Interviewer: The target is a ketosteroid isomerase-like protein from Actinomycetes, possibly a single domain of it: MDAPTAIRKICDAWIAGDNSRIAELFAEDGIFVDPLHERTLTGPADILTTNQPGVDALTEVTIELHHLLGTGDLALAEGRMSAKIVANGALMDFEFAMVAETRDGLISRLTEYFDTAPLH

The starting binder is a nanobody, numbered sequentially along its chain: QVQLVESGGGLVQAGGSLRLSCTASGRTSSIDVVAWFRQAPGKEREFLATVLWSGGSTYYMDSVKGRFTISRDKGKNTVYLQMDSLKPEDTAVYYCTAVDFRNPSLAYWGQGTQVTVSS

Computed backbone of the complex, before any changes:
């Protein structure tokens, strides 16, 4: 699995609402990074636990990738995620960017950036 | 960032009731939804119920629907889980979680509170 494919698989897993498919893409020492909020998760178990409440809170997820660039073990993407909020059926969306690095066919580092300003 | 603290756990007999509380502190204005999870020994964490912070709308998994009630008090930055008709199978550590939909990948978790239901 190369880095561009890893990004597509992460998006597919969110669309499917299947958090186990996200966590399984990571190496045991792989990190999931949100630099803006200064949070870093390490390994599939930590990622699975931390992502699960967001996955369970949303349904009907769609993702549109505007750009996906890179080859081999490094890729960048930017796009837009839309979803339905499970509790009340309302629609929400936001733009995002992510950078993926792979090693030995697994994600060694995934960095995510979310647009947090204009939607609230 | 956001800290979540659960309370109200304890030992209760089957058929009994218990109310859990989850108090949020820190940057609580960013919270969109709070949910309760539980983890029984040797099991994976199980999603139970969720409430929207602003509007108070709720959703329940079938396993607890009709027995558990989630609610919130915005003035106290607190979410509750009222648990009725408790069964030994409800024995678990109960966790509250918070999600900001602007960053749904990275939820906040409380440390958990133990609920033990004796037969």
């Amino acid at each position: 699995m190369d880095a561009p494919t890893a990004i597509r698989k992460i998006c597919d897993a969110w669309i499917a609402g299947d958090n186990s498919r996200i966590a399984e893409l990571f190496a045991e020492d792989g990190i999931f990074v949100d630099p803006l909020h200064e949070r870093t998760l390490t390994g599939p178990a930590d990622i699975l636990t931390t992502n699960q409440p967001g996955v369970d809170a949303l349904t009907e997820v769609t993702i549109e990738l505007h750009h996906l660039l890179g080859t081999g073990d490094l890729a960048l993407a930017e796009g837009r995620m839309s979803a339905k909020i499970v509790a009340n059926g309302a629609l929400m969306d936001f733009e995002f960017a992510m950078v993926a690095e792979t090693r030995d066919g697994l994600i060694s580092r995934l960095t995510e950036y979310f647009d947090t300003a204009p939607l609230h | 960032q956001v800290q979540l603290v659960e309370s109200g756990g304890g030992l209760v007999q089957a058929g009994g009731s218990l109310r859990l509380s989850c108090t949020a502190s820190g940057r609580t204005s960013s919270i969109d939804v709070v949910a309760w999870f539980r983890q029984a020994p040797g099991k994976e964490r199980e999603f139970l119920a969720t409430v929207l912070w602003s509007g108070g709308s709720t959703y329940y998994m079938d396993s607890v629907k009709g027995r558990f009630t989630i609610s919130r008090d915005k003035g106290k930055n607190t979410v509750y889980l009222q648990m009725d008709s408790l069964k030994p199978e409800d024995t678990a550590v109960y966790y509250c979680t918070a999600v900001d939909f602007r960053n749904p990948s990275l939820a906040y978790w409380g440390q958990g509170t133990q609920v033990t239901v004796s037969s």

Where do they meet?

Designer: The binder's CDR3 reaches hydrophobic target residues, including W14, F32, L58 and F114, and polar ones, including D34, H37 and E112. CDR2 lies against the target's V86–N88 loop, and the framework meets its helical T49–D56 stretch. Every structure and outcome here is computed, and no binding has been measured.

Interviewer: The first round is F101->W, in CDR3. Which way does binding move?

Designer: Neither way, as predicted. Tryptophan touches the same target residues as phenylalanine: A57, L58, I85 and M92. Small contact gains and a loss elsewhere bring no net benefit, so the starting design remains the baseline.

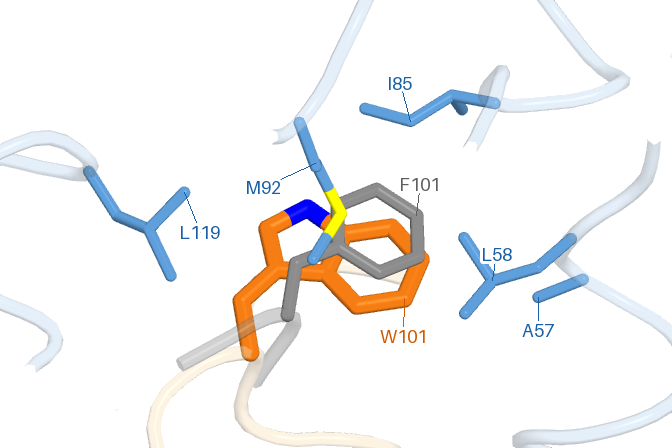
F101->W beside target A57, L58, I85, M92 and L119, with the old side chain gray, the new one orange and target residues blue. Throughout, dashed lines are the polar contacts of just the one model drawn; the discussion ignores those that don't recur across predictions.

Interviewer: Suppose CDR2 carries S57->A. Is it a poorer binder?

Designer: No, it is predicted to be about as good. Both residues rest against target N88, suggesting that the serine hydroxyl adds little here. Serine stays.

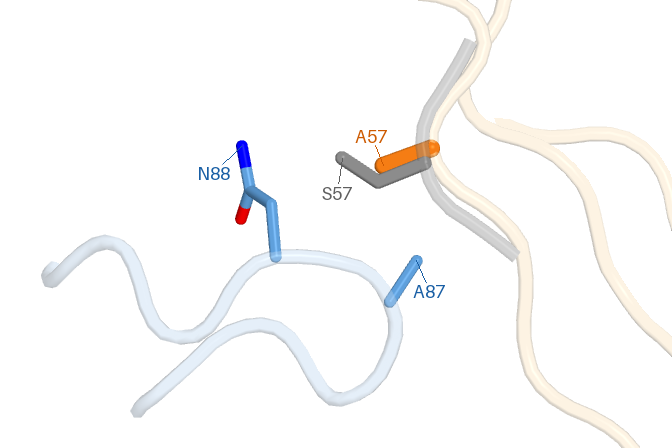
S57->A with target A87 and N88.

Interviewer: Would G55->D, also in CDR2, beat the baseline?

Designer: Yes, the predictions say so. Glycine has no lasting contact with the target, whereas aspartate hydrogen-bonds to its N88. Giving that amide a partner probably explains the gain, even though binder R102 loses touch with target L119. D55 joins the baseline.

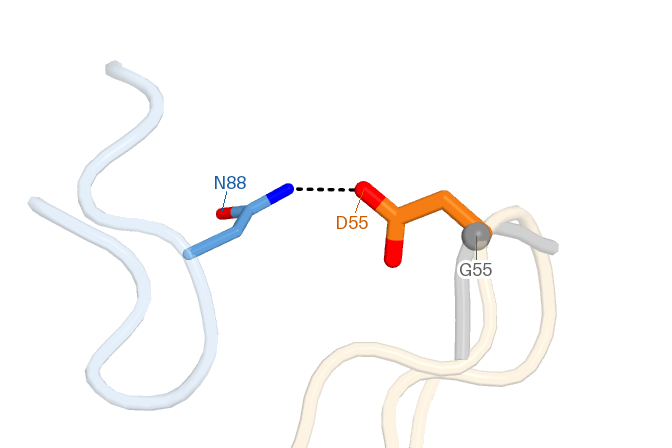
G55->D with target N88.

Interviewer: How is binding affected by L106->Y in CDR3?

Designer: Negatively, in the model. Leucine touches target D34, R39, L41 and T50, and its backbone hydrogen-bonds to R39. Tyrosine forms hydrogen bonds to the target backbone from F32 to D34, but loses the R39 bond and the T50 contact. The larger ring may pull the loop out of position, and leucine stays.

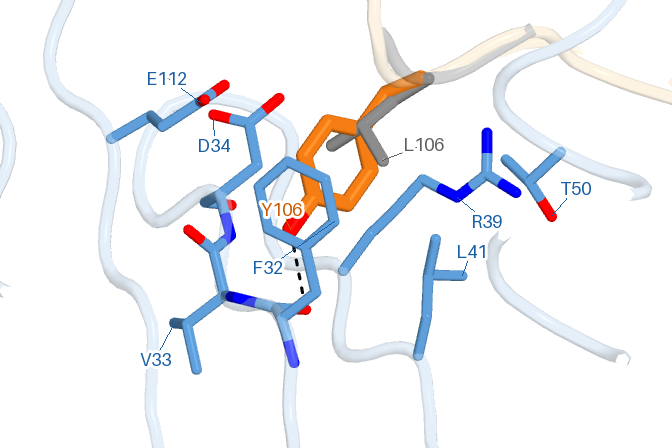
L106->Y with target F32, V33, D34, R39, L41, T50 and E112.

Interviewer: In which direction does F101->L take binding?

Designer: Upward: predicted binding improves. Leucine keeps target L58, I85 and M92 while giving up A57, and binder L106 loses target T50. The contacts alone don't explain the gain, but a compact, branched side chain may fit this hydrophobic patch more easily than either aromatic. L101 is carried forward alongside D55.

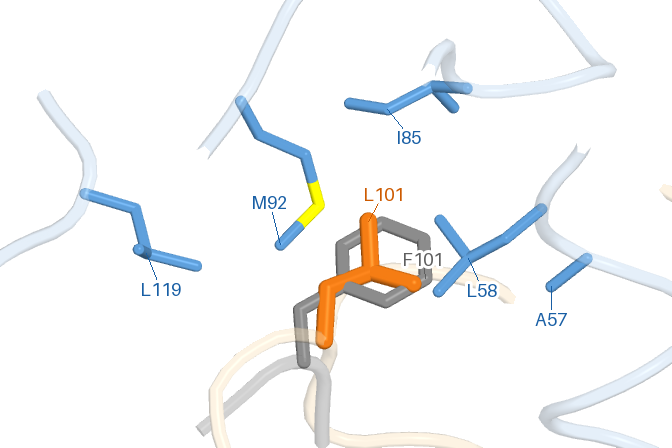
F101->L with target A57, L58, I85, M92 and L119.

Interviewer: Does D55->E make it a poorer binder?

Designer: No, the two are expected to bind about equally. Glutamate preserves the hydrogen bond to target N88, so the carboxylate seems to matter more than the length of its linker. The baseline keeps aspartate.

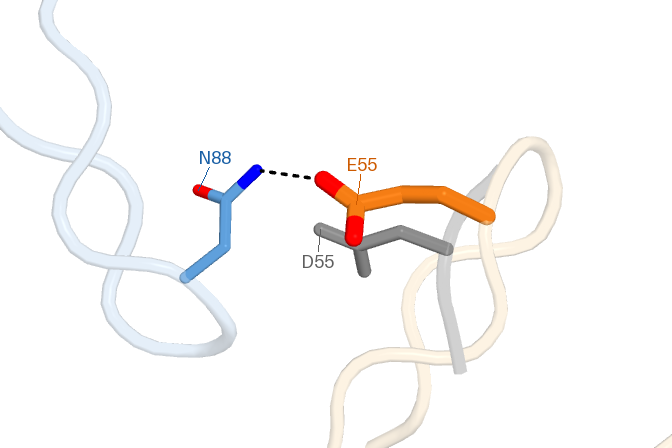
D55->E with target N88.

Interviewer: Would T58->M, in CDR2, outdo the baseline?

Designer: Probably not; they are modelled as even. Threonine and methionine both only graze target A87, so the longer side chain apparently finds nothing to bury itself against. Threonine stays.

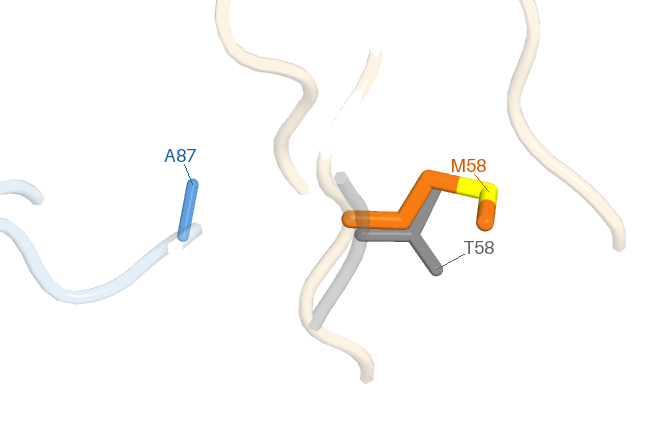
T58->M with target A87.

Interviewer: What does Y59->T, next door, do to binding?

Designer: It weakens predicted binding. Tyrosine lies against target V86, while threonine merely brushes V86 and A87. The binder's framework F47 also loses target D56. The ring's reach and broad face probably hold this edge together, and it is retained.

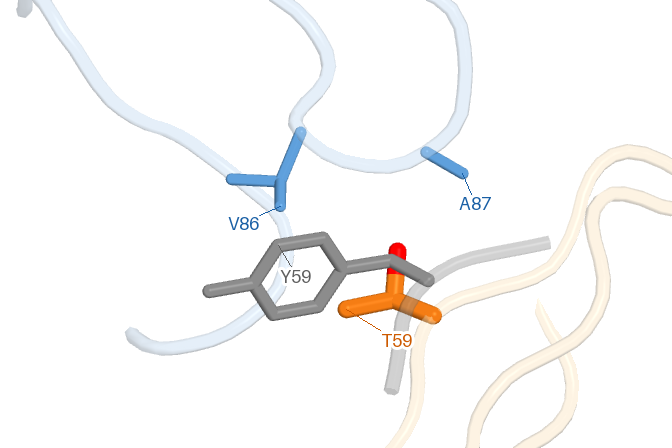
Y59->T with target V86 and A87.

Interviewer: Does L106->K send binding up or down?

Designer: Down, by prediction. Lysine keeps the backbone hydrogen bond to target R39 and forms a salt bridge with E112, but loses leucine's contact with L41. Partly burying a charge may cost more than the bridge repays. Like the tyrosine result, this suggests that a medium-sized nonpolar side chain fits best, so leucine remains.

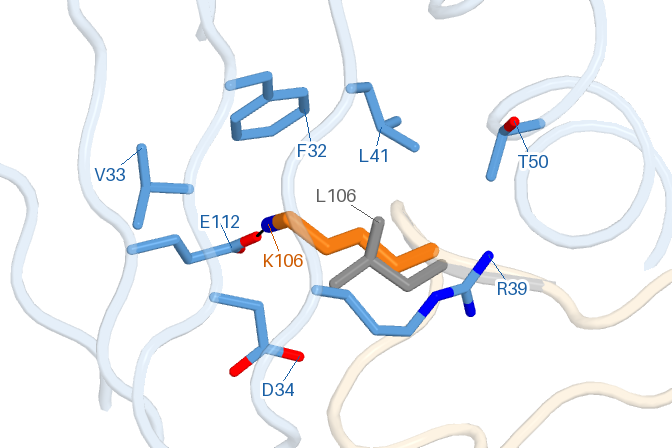
L106->K with target F32, V33, D34, R39, L41, T50 and E112.

Interviewer: With S57->T, do we get a poorer binder?

Designer: Yes, a poorer one is predicted. Serine now touches target A87 and N88; threonine touches only N88, and binder D55 loses its hydrogen bond to that residue. Alanine is tolerated in the earlier background, so the trouble may be crowding from threonine's extra methyl. We keep serine.

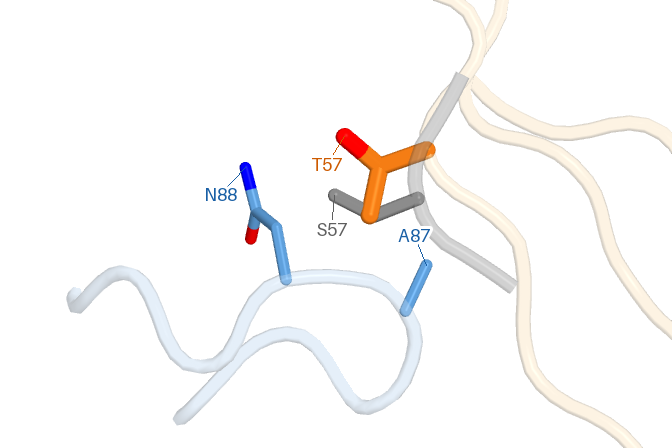
S57->T with target A87 and N88.

Interviewer: Assuming A107->L were built into CDR3, would it beat the baseline?

Designer: No, it is expected to fall far short. Alanine sits against target P53, with its backbone hydrogen-bonded to R39 and to the T50 backbone. With leucine, the binder adopts another pose, and this residue ends up by target A87 and N88. The original spot probably lacks room for it. Alanine stays.

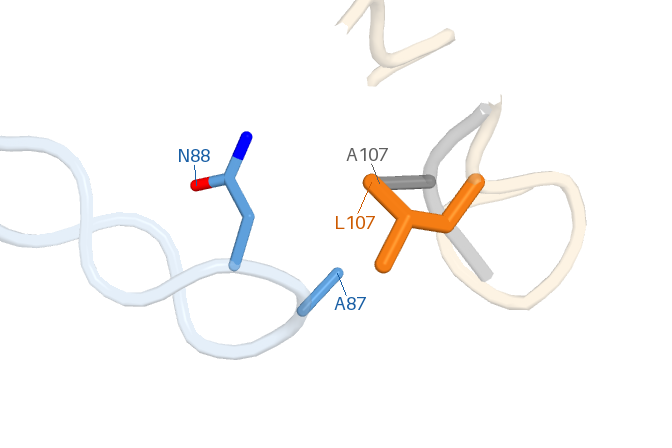
A107->L with target A87 and N88, the old binder laid onto the new pose.

Interviewer: How does binding respond to S105->R in CDR3?

Designer: It gets worse in the model. Serine touches target F32 and hydrogen-bonds to E112. Arginine makes a salt bridge with E112, reaches W14 and F114, and adds a backbone hydrogen bond to N51. Those extra contacts don't account for a decline; perhaps a bulky charge is costly among these aromatics. Serine is kept.

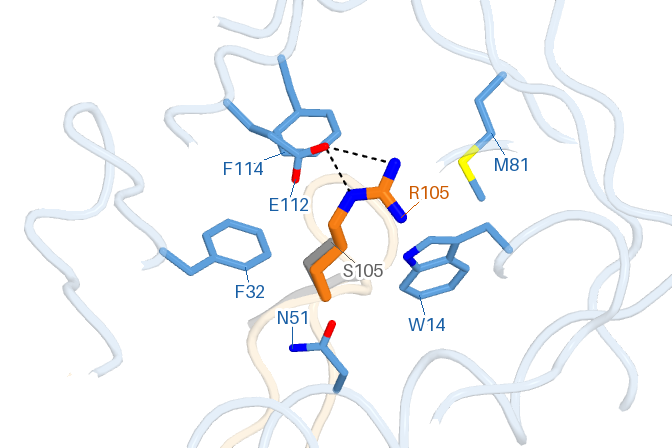
S105->R with target W14, F32, N51, M81, E112 and F114.

Interviewer: And the direction for N103->V, also in CDR3?

Designer: Upward: computed binding is stronger. Asparagine hydrogen-bonds to target D34 and H37 and touches F114. Valine gives up both bonds and nestles against H37 and F114. Those bonds may scarcely repay the cost of stripping water from an amide, whereas valine offers the rings a nonpolar surface. V103 enters the baseline.

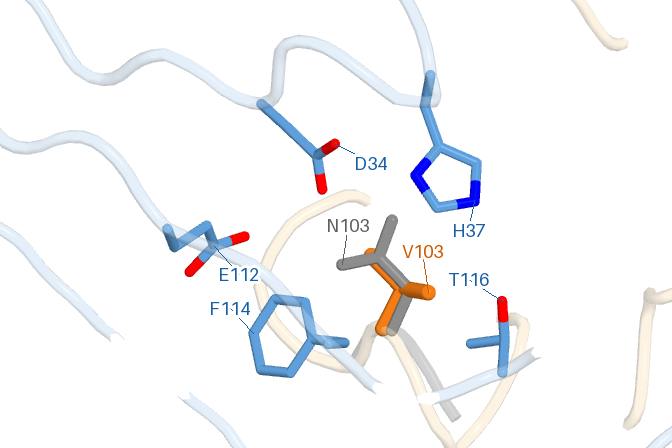
N103->V with target D34, H37, E112, F114 and T116.

Interviewer: Suppose T97->S is present at the base of CDR3. Does binding suffer?

Designer: No, the prediction is about the same. Serine touches target P53 just as threonine does, so the methyl seems dispensable. The baseline retains threonine.

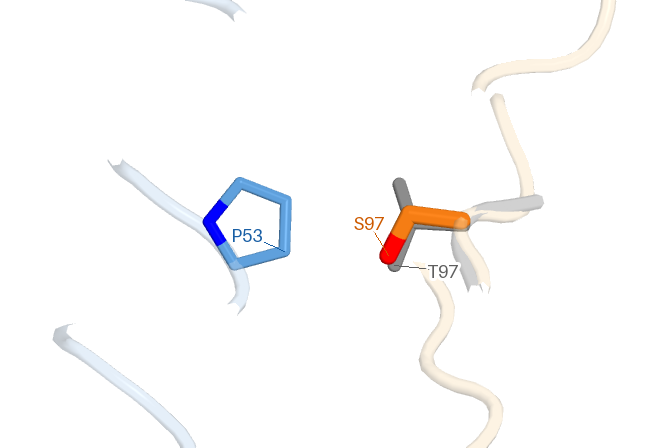
T97->S with target P53.

Interviewer: Would L101->M come out ahead of the baseline?

Designer: Probably not; it is predicted to fall short. Methionine keeps target L58 and M92 and regains A57, but loses I85, which leucine and both aromatics reach. Binder P104 also loses target L58. A flexible, unbranched chain may fill this patch less well, so leucine stays.

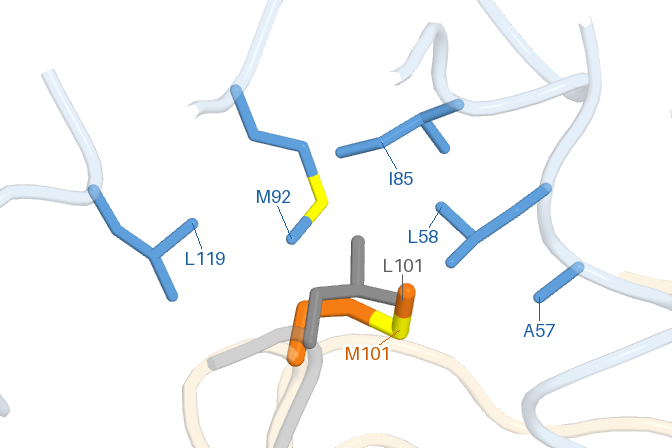
L101->M with target A57, L58, I85, M92 and L119.

Interviewer: How is binding affected by P104->M in CDR3?

Designer: Very negatively, according to the model. Proline sits against target W14, L58 and F94. Methionine keeps W14 but trades the others for I22, F32 and a backbone hydrogen bond to E112. Meanwhile binder S105 loses both F32 and E112 on the target, and binder V99 loses target G54. Proline's rigid ring probably shapes the loop for its neighbors, and it stays.

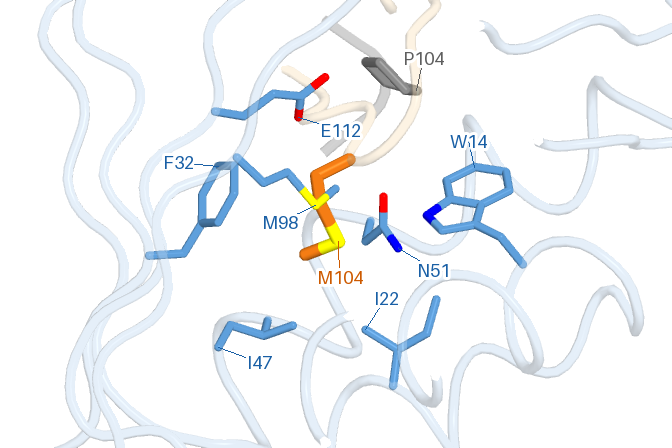
P104->M with target W14, I22, F32, I47, N51, M98 and E112, the old binder laid onto the new pose.

Interviewer: Which design is best overall?

Designer: The one carrying G55->D/F101->L/N103->V, which is predicted to bind far better than the start, with a confidently modelled interface. Its sequence is: QVQLVESGGGLVQAGGSLRLSCTASGRTSSIDVVAWFRQAPGKEREFLATVLWSDGSTYYMDSVKGRFTISRDKGKNTVYLQMDSLKPEDTAVYYCTAVDLRVPSLAYWGQGTQVTVSS

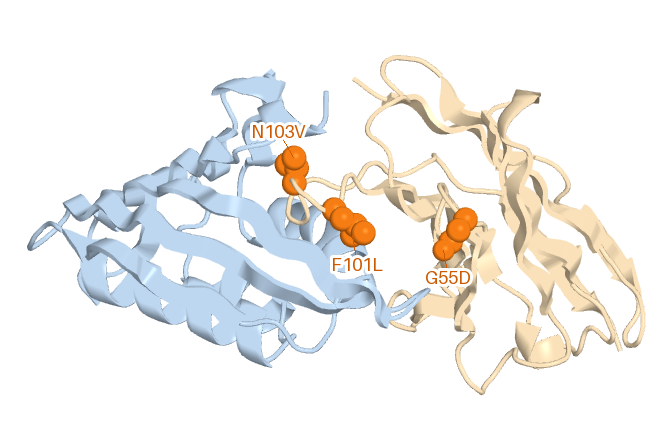
The whole final complex, with the target pale blue, the binder pale orange and the side chains that differ from the start as orange spheres.

Interviewer: So what does this target want from a binder?

Designer: The predictions favor a closely fitted, largely nonpolar CDR3. That means leucine at 101 against target L58, I85 and M92, valine at 103 against H37 and F114, and proline at 104 against W14, L58 and F94. They also favor a small serine at 105 to bond with target E112, leucine at 106, and alanine at 107, where the backbone bonds to target R39 and T50.

In CDR2, they favor a carboxylate at 55 for target N88, serine or alanine at 57, and tyrosine at 59 against target V86. Binder positions 58 and 97 tolerate the replacements tried. Framework F37, F47 and W109 cover the target's T49–D56 stretch, though none is varied here.

They disfavor extra bulk at binder 57, 106 and 107, methionine at 101 or 104, threonine at 59, and long positive side chains at 105 or 106, even when these form a salt bridge with target E112.